Client: The target is cellulose synthase operon protein YhjQ from Photobacterium: MKRVAIVSLRGGAGSNTVTANLAQSLVHVQKDVLVVDADPVNVLRLHLGMPFSDTDGWASRICAAGDWHASGLESPHGVAFLPFGQLNQPLLKRFIAQREASLSELFSSLTRVKRGEEREHWQLYHLVLSDLQWLTELNPSDQFDLVLVVLMPDAISYSLLQHHMGRFEAFADTDHQAPLKFVLNQFQPETELSRDFMLVMKNELGSQLSPVVLHRDMALMDSVANLTTVQHYSPGSQAARDYQSLALWCIALLSSN

The starting nanobody, numbered sequentially along its chain, is: EVQLVESGGGLVQPGRSLTLSCAASGFSLSRVATGWYRQAPGKQRELVAAIFGRFTSYADSVKGRFTISRDNAKNSIYLQMNSLRPEDTALYYCARSNGSDPTGYGVWGQGTQVTVSS

Co-folded model of the target and the binder:
Amino acid sequence: MKRVAIVSLRGGAGSNTVTANLAQSLVHVQKDVLVVDADPVNVLRLHLGMPFSDTDGWASRICAAGDWHASGLESPHGVAFLPFGQLNQPLLKRFIAQREASLSELFSSLTRVKRGEEREHWQLYHLVLSDLQWLTELNPSDQFDLVLVVLMPDAISYSLLQHHMGRFEAFADTDHQAPLKFVLNQFQPETELSRDFMLVMKNELGSQLSPVVLHRDMALMDSVANLTTVQHYSPGSQAARDYQSLALWCIALLSSN
Amino acid sequence: EVQLVESGGGLVQPGRSLTLSCAASGFSLSRVATGWYRQAPGKQRELVAAIFGRFTSYADSVKGRFTISRDNAKNSIYLQMNSLRPEDTALYYCARSNGSDPTGYGVWGQGTQVTVSS
């Protein structure tokens, strides 16, 4: 079983888009994939075909003293997922206070019982940046295999990368921690600014930066507006090729472990 | 129009096995989470097992003894209960979330009784 955490460095970096489309590309290469959305924005579900009006989720069920297991769904294209759910402000404040305990219960409970299956099981967790501390507190036997940090090739992402560098270094220095890698999203090769910040990020991050670059592509915006992933909306797009490359890179990276 | 009907309960001796069935109508099981829950006399209802997509989750008290499975062609889920104990005596329910209900209410069957006794 492989467990991957996906985290945005900043709001608007697209980690929900990355999580959904990476999940779909892994299904296309015959992996069994579960996506857990732990972002209170509750947007990842739209990429996986959940109707806009459906606000059910694992976090909203915990807040209602209900059973979070019952919030699980499967997309029309074979991605299993646990949506976060919709919380009003009072409930969100209460959930934040118990977030780490709720994540620990969810994480420890999510197991796949082998039934003679040929397919490798993958779990993708869409987390927020502050969850890196929670990751350092997991048992060595239950750790993530990979942490992906999503960032954009722009000045804000560079500034936030430098601001949080101590946090990333502290995570990397913890024994038995998963490798921490970065992926550039929304790259625009036609703009000097995007190309310049890609070079800056390569210099700053070295081998921690994924060689796979995710392009800005209107096909991604169009796919989520149609409640699907880019592989089904526009299979010939640059974005569909990017996510295929990212999935293959993740598989290769984790096969040497 | 959305219904869940449990069957397969009964009286069994400790250490024996039993299979519960849940037939769904009015929705497809292939795209939604479904679970088995149980309620013993004087106790709160508790999750036993859940299935969604290709994934399963189990209560610690039943791990390694119980197996949840789904048959999409029959639109049914099953609970295989092995090595039954007197503590497994309960009314067993099949349930799923009514995902569009903001109160979080699930759809429940009527239940099937399982009694483990000598």

Consultant: All structures and outcomes here are computed predictions, untested by experiment.

Client: Does Ser100→Asn leave the binder's affinity intact?

Consultant: Yes, predicted affinity is about the same. In CDR3, serine grazes the target's Asp54, and asparagine only brushes Ser53, Asp54 and Thr55. The start remains the best design so far.

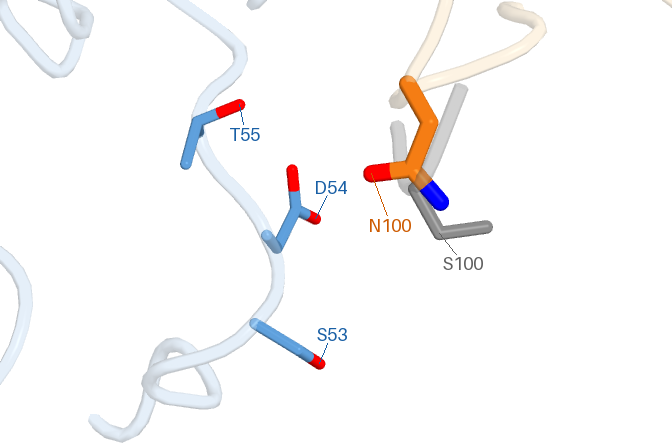
Ser100→Asn, with the old side chain gray, the new one orange, and target Ser53, Asp54 and Thr55 blue. Here and below, any dashes link polar atoms that lie close in one sampled model; some don't hold up in repeat predictions, and the text doesn't count them.

Client: Does the candidate with Ser57→Asn and Ser97→Phe outperform the start?

Consultant: No, it is predicted to bind far worse. Ser57 in CDR2 hydrogen-bonds to the target's His69 and Ser109 backbone, while Ser97 in CDR3 rests against target Ala70. The candidate has no reliable binding pose, and neither edit can be blamed alone.

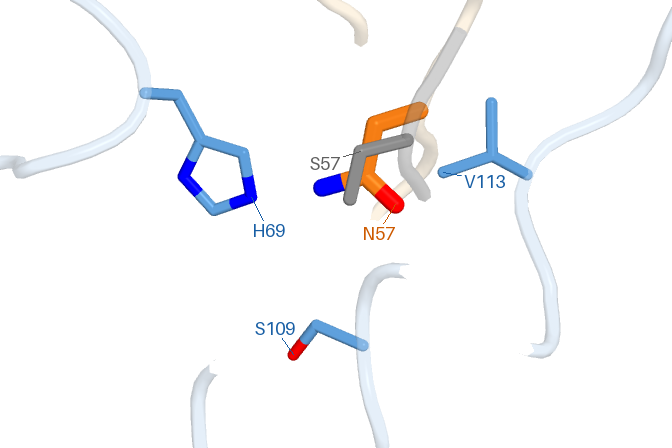
Ser57→Asn beside target His69, Ser109 and Val113.

Client: I'm deciding whether to order Arg31→Tyr with Phe55→Thr. Does it bind better or worse?

Consultant: Worse; predicted binding drops sharply. Arg31 in CDR1 pairs backbones with target Glu74, and Phe55 in CDR2 lies against a patch including target Val33, Leu34 and Ala80. Threonine may cover that greasy patch poorly, but the edits come together and the new contacts are uncertain.

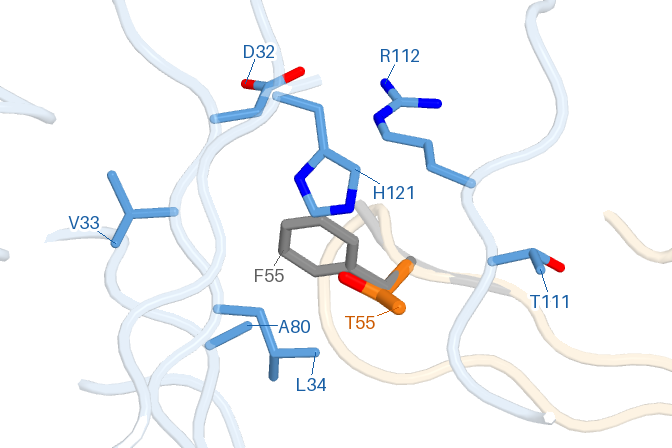
Phe55→Thr, overlaid on the earlier pose, near target Val33, Leu34, Ala80 and Arg112.

Client: Do Arg54→Leu and Ser100→Gly make the binder stickier?

Consultant: No, it is modelled as less sticky. Leucine cannot keep the salt bridge from CDR2's Arg54 to target Asp32, and glycine may loosen CDR3. With no dependable pose, both explanations are tentative.

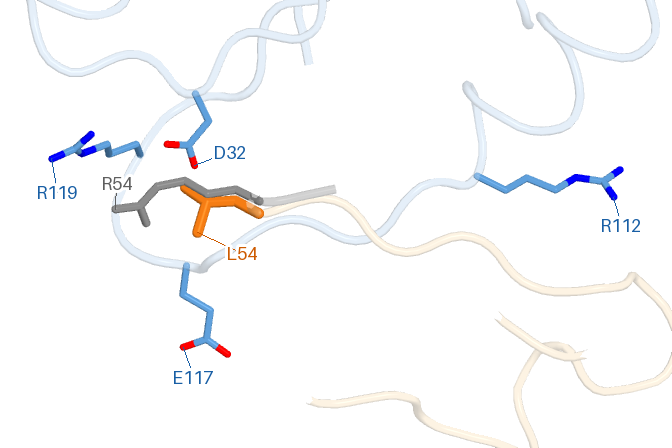
Arg54→Leu among target Asp32, Arg112, Glu117 and Arg119.

Client: Does Gly99→Arg leave affinity intact?

Consultant: Predicted affinity actually increases. This CDR3 glycine hardly reaches the target's Asp54 and Asp56. Arginine forms salt bridges with both, leans on target Leu73 and hydrogen-bonds to the Ser71 backbone. A long, positive side chain appears to suit this acidic patch, and the candidate becomes the best design so far.

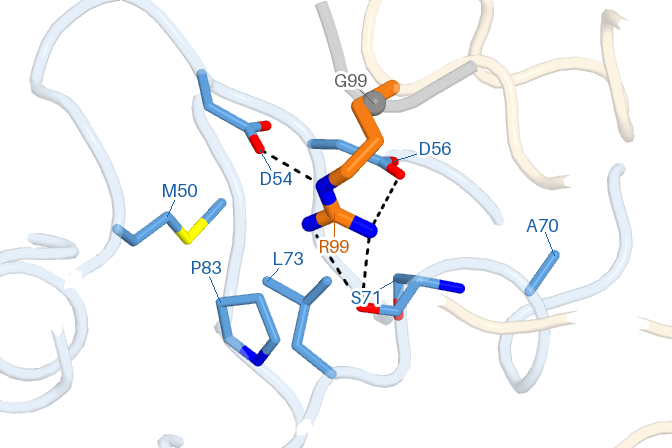
Gly99→Arg with target Asp54, Asp56, Ser71 and Leu73.

Client: Does adding Ser97→Leu outperform that design?

Consultant: No, it is predicted to underperform by a wide margin. Serine here hydrogen-bonds to the backbone of target Ala70. Leucine lacks the hydroxyl and may be too bulky, as phenylalanine may be, though there is no trustworthy pose to confirm crowding.

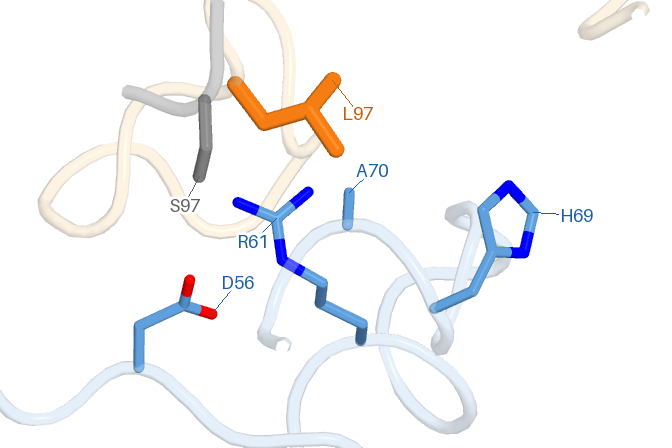
Ser97→Leu, overlaid on the earlier pose, near target Arg61, His69 and Ala70.

Client: If I order Asp101→Ser, should I expect better or worse binding?

Consultant: Neither; expected binding is about the same. Both residues hydrogen-bond to target Arg61 through the CDR3 backbone, which may explain why the side chain matters little. Asp101 stays.

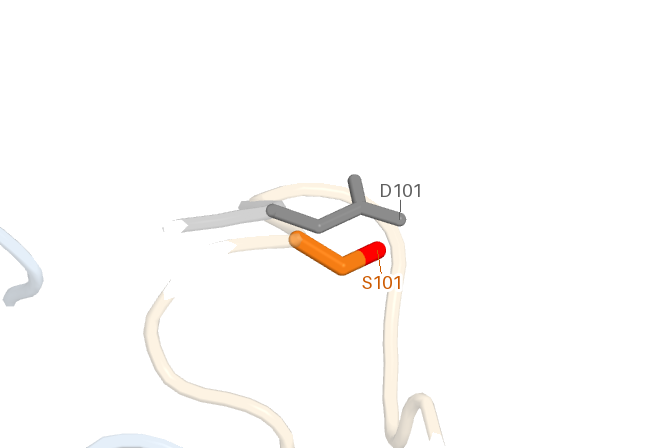
Asp101→Ser, with no target residue close enough to draw.

Client: Does Asn98→Asp make the binder stickier?

Consultant: Yes, stickier in the prediction. This CDR3 position keeps its backbone hydrogen bond to target Arg61, so the contacts don't explain the gain. A negative charge in that arginine's vicinity might help. Asp98 joins Arg99 in the best design so far.

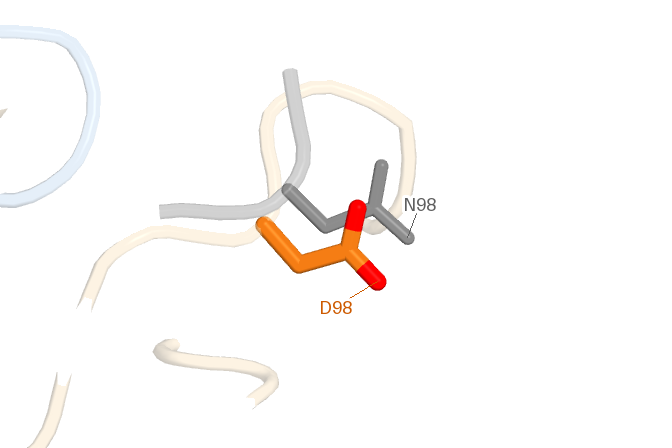
Asn98→Asp, with no target residue within drawing range.

Client: Is affinity intact after Arg31→Gln?

Consultant: No, predicted affinity drops. Arg31 now lies against target Pro76 as well as pairing backbones with Glu74. Glutamine loses both interactions and only skims target Leu73 and Glu74.

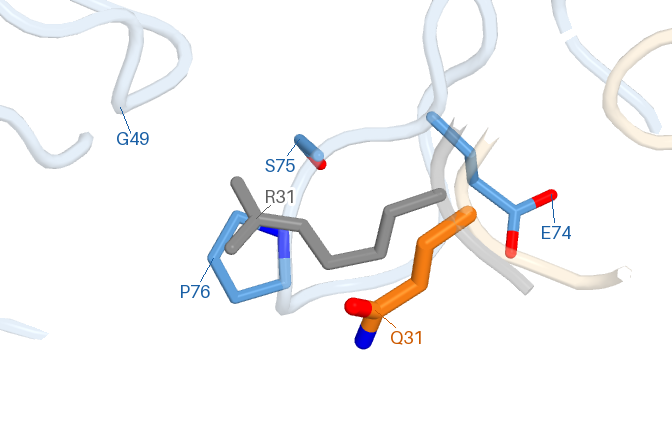
Arg31→Gln beside target Glu74, Ser75 and Pro76.

Client: Does the candidate with Gly53→Arg and Tyr58→Asp outperform the best design so far?

Consultant: No, its computed binding is far weaker. In CDR2, Gly53 lightly touches target Glu74 and Ala80, while Tyr58 has no consistent target contact. Arginine might not fit, or losing tyrosine might unsettle the loop, but no credible pose emerges to tell us.

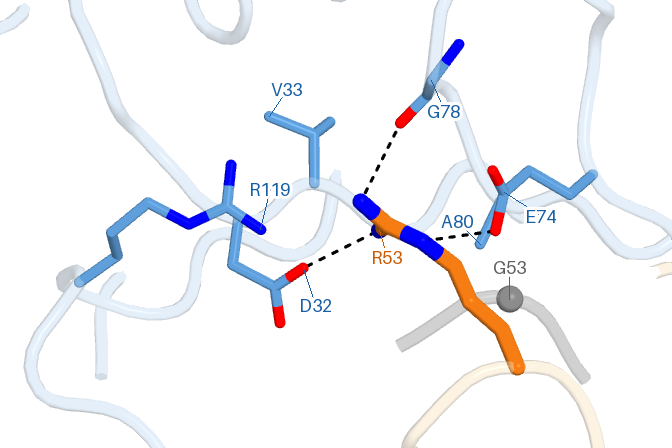
Gly53→Arg near target Asp32, Glu74 and Ala80.

Client: I'm considering ordering Gly104→Ser. Better or worse?

Consultant: Neither, predicted binding is much the same. This CDR3 position bonds to target Arg61 through its backbone, which serine does too. Gly104 stays.

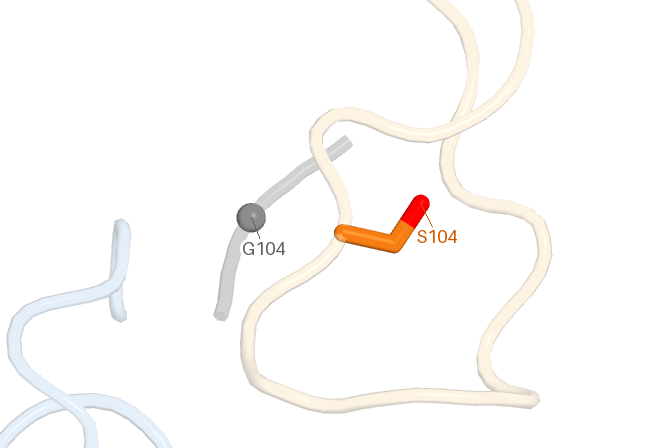
Gly104→Ser, with the old binder overlaid on the new pose and no target residue near enough to draw.

Client: Do Gly53→His and Asp98→Tyr make the binder stickier?

Consultant: No, it is predicted to be less sticky. Histidine gains a hydrogen bond to target Asp32 and packs against Ala80, but tyrosine loses the backbone bond to target Arg61. The binder also shifts: framework Tyr37 loses its bond to target Asp67, and framework Leu47 and Ala50 leave target His69. Those losses seem to outweigh the gains, though either edit could be responsible.

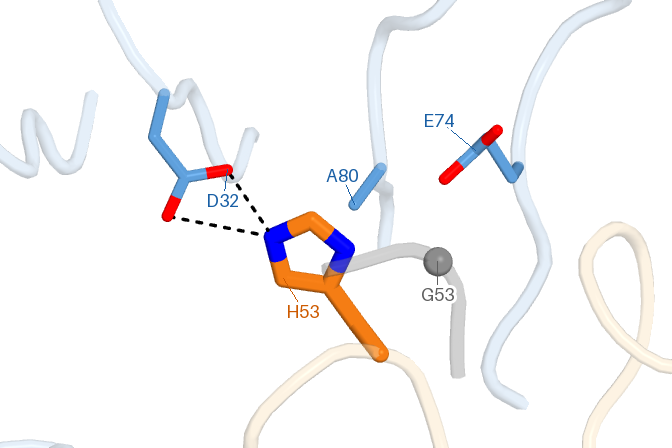
Gly53→His with target Asp32, Glu74 and Ala80.

Client: Does Arg31→Ile leave affinity intact?

Consultant: No, modelled affinity falls. Isoleucine keeps the backbone pairing with target Glu74 but loses the contact with Pro76. Glutamine loses that too, suggesting that arginine's long reach matters.

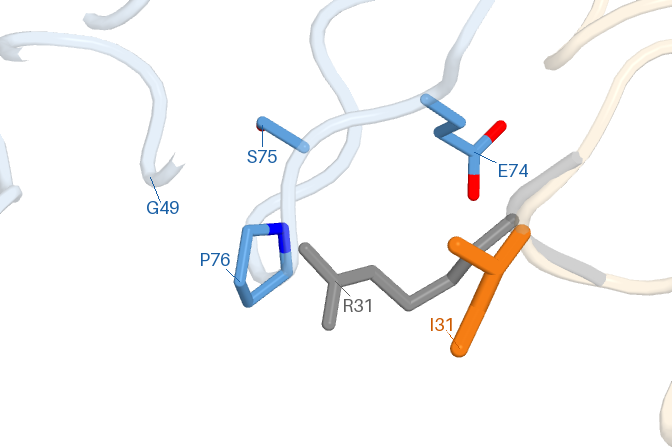
Arg31→Ile beside target Glu74, Ser75 and Pro76.

Client: Does the Ala33→Tyr candidate outperform the best design so far?

Consultant: No, it is predicted to bind far worse. Ala33 in CDR1 nestles against target Ala70 and Gly72, pairing backbones with the latter. Tyrosine lies against target His69 and Ala70 and loses that pairing. The binder's Ala50 and Asp101 also lose their holds on target His69 and Arg61, respectively. The ring probably prevents a close approach.

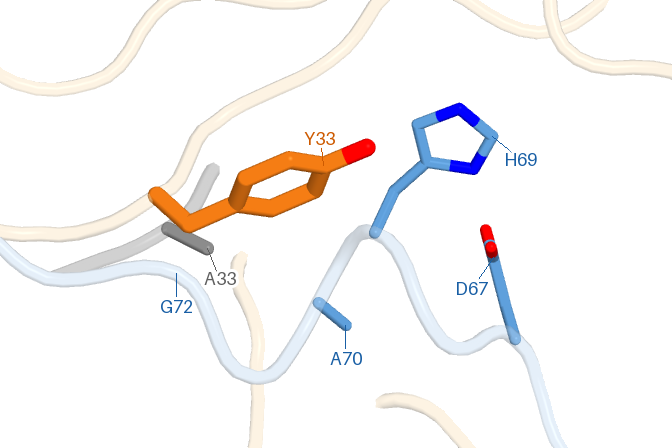
Ala33→Tyr among target Asp67, His69, Ala70 and Gly72.

Client: Suppose I order Arg54→His with Ser57→Val. Does it bind better or worse?

Consultant: Better; predicted binding improves greatly. Histidine gives up the salt bridge to target Asp32 but removes a positive charge near target Arg119. It fits against the target's Asp32, Val33 and Ala80, hydrogen-bonds to the Val33 backbone, and bonds to Arg115 through its own backbone. Valine trades serine's hydrogen bond to target His69 for packing against Trp68 and His69. Snugger packing and less repulsion may both help, but neither edit can be credited alone. Both are kept.

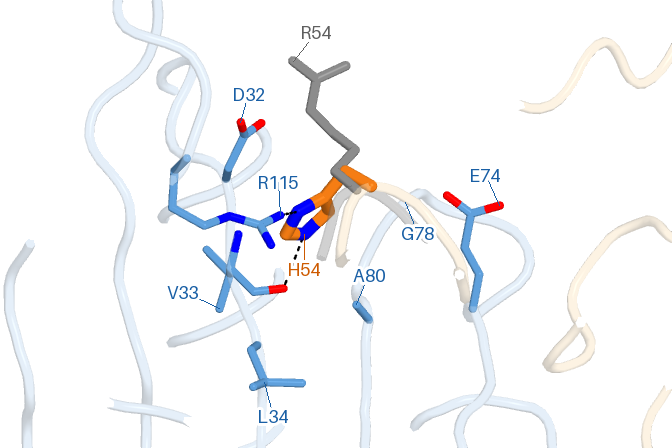
Arg54→His with target Asp32, Val33, Ala80 and Arg115.

Client: Which design is best overall?

Consultant: The one carrying Arg54→His, Ser57→Val, Asn98→Asp and Gly99→Arg, which is predicted to bind far better than the start: EVQLVESGGGLVQPGRSLTLSCAASGFSLSRVATGWYRQAPGKQRELVAAIFGHFTVYADSVKGRFTISRDNAKNSIYLQMNSLRPEDTALYYCARSDRSDPTGYGVWGQGTQVTVSS

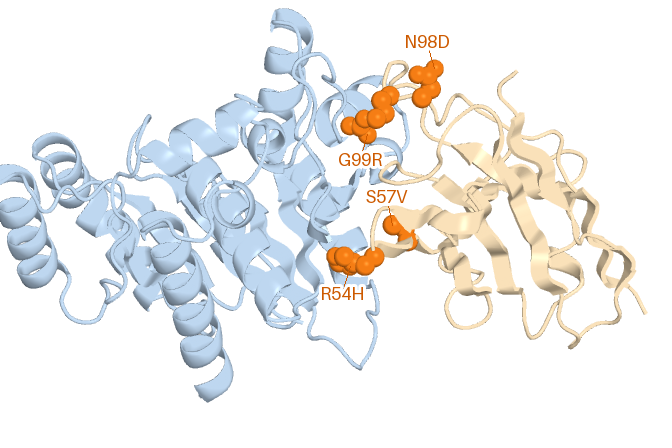
The final complex, with the target pale blue, the binder pale orange and side chains that differ from the start as orange spheres.

Client: What does this target want from a binder?

Consultant: In CDR3, the predictions favor arginine at 99 facing the target's Asp54 and Asp56, aspartate at 98, and a small hydrogen-bonding serine at 97. That loop holds target Arg61 largely through its backbone, and the modest single edits at 100, 101 and 104 change little.

In CDR1, they favor a long Arg31 reaching target Pro76 and a small Ala33 that lets the backbones pair. In CDR2, they favor aromatic Phe52 and Phe55 on the hydrophobic surface around target Leu34, with His54 and Val57 supported as a pair. Framework Tyr37, Leu47 and Ala50 complete the interface at target Asp67 and His69.

They argue against bulk at binder positions 33 and 97, and against shortening Arg31. Enlarging Gly53 or giving up the rings at 55 and 58 also looks risky, though that evidence comes only from paired edits.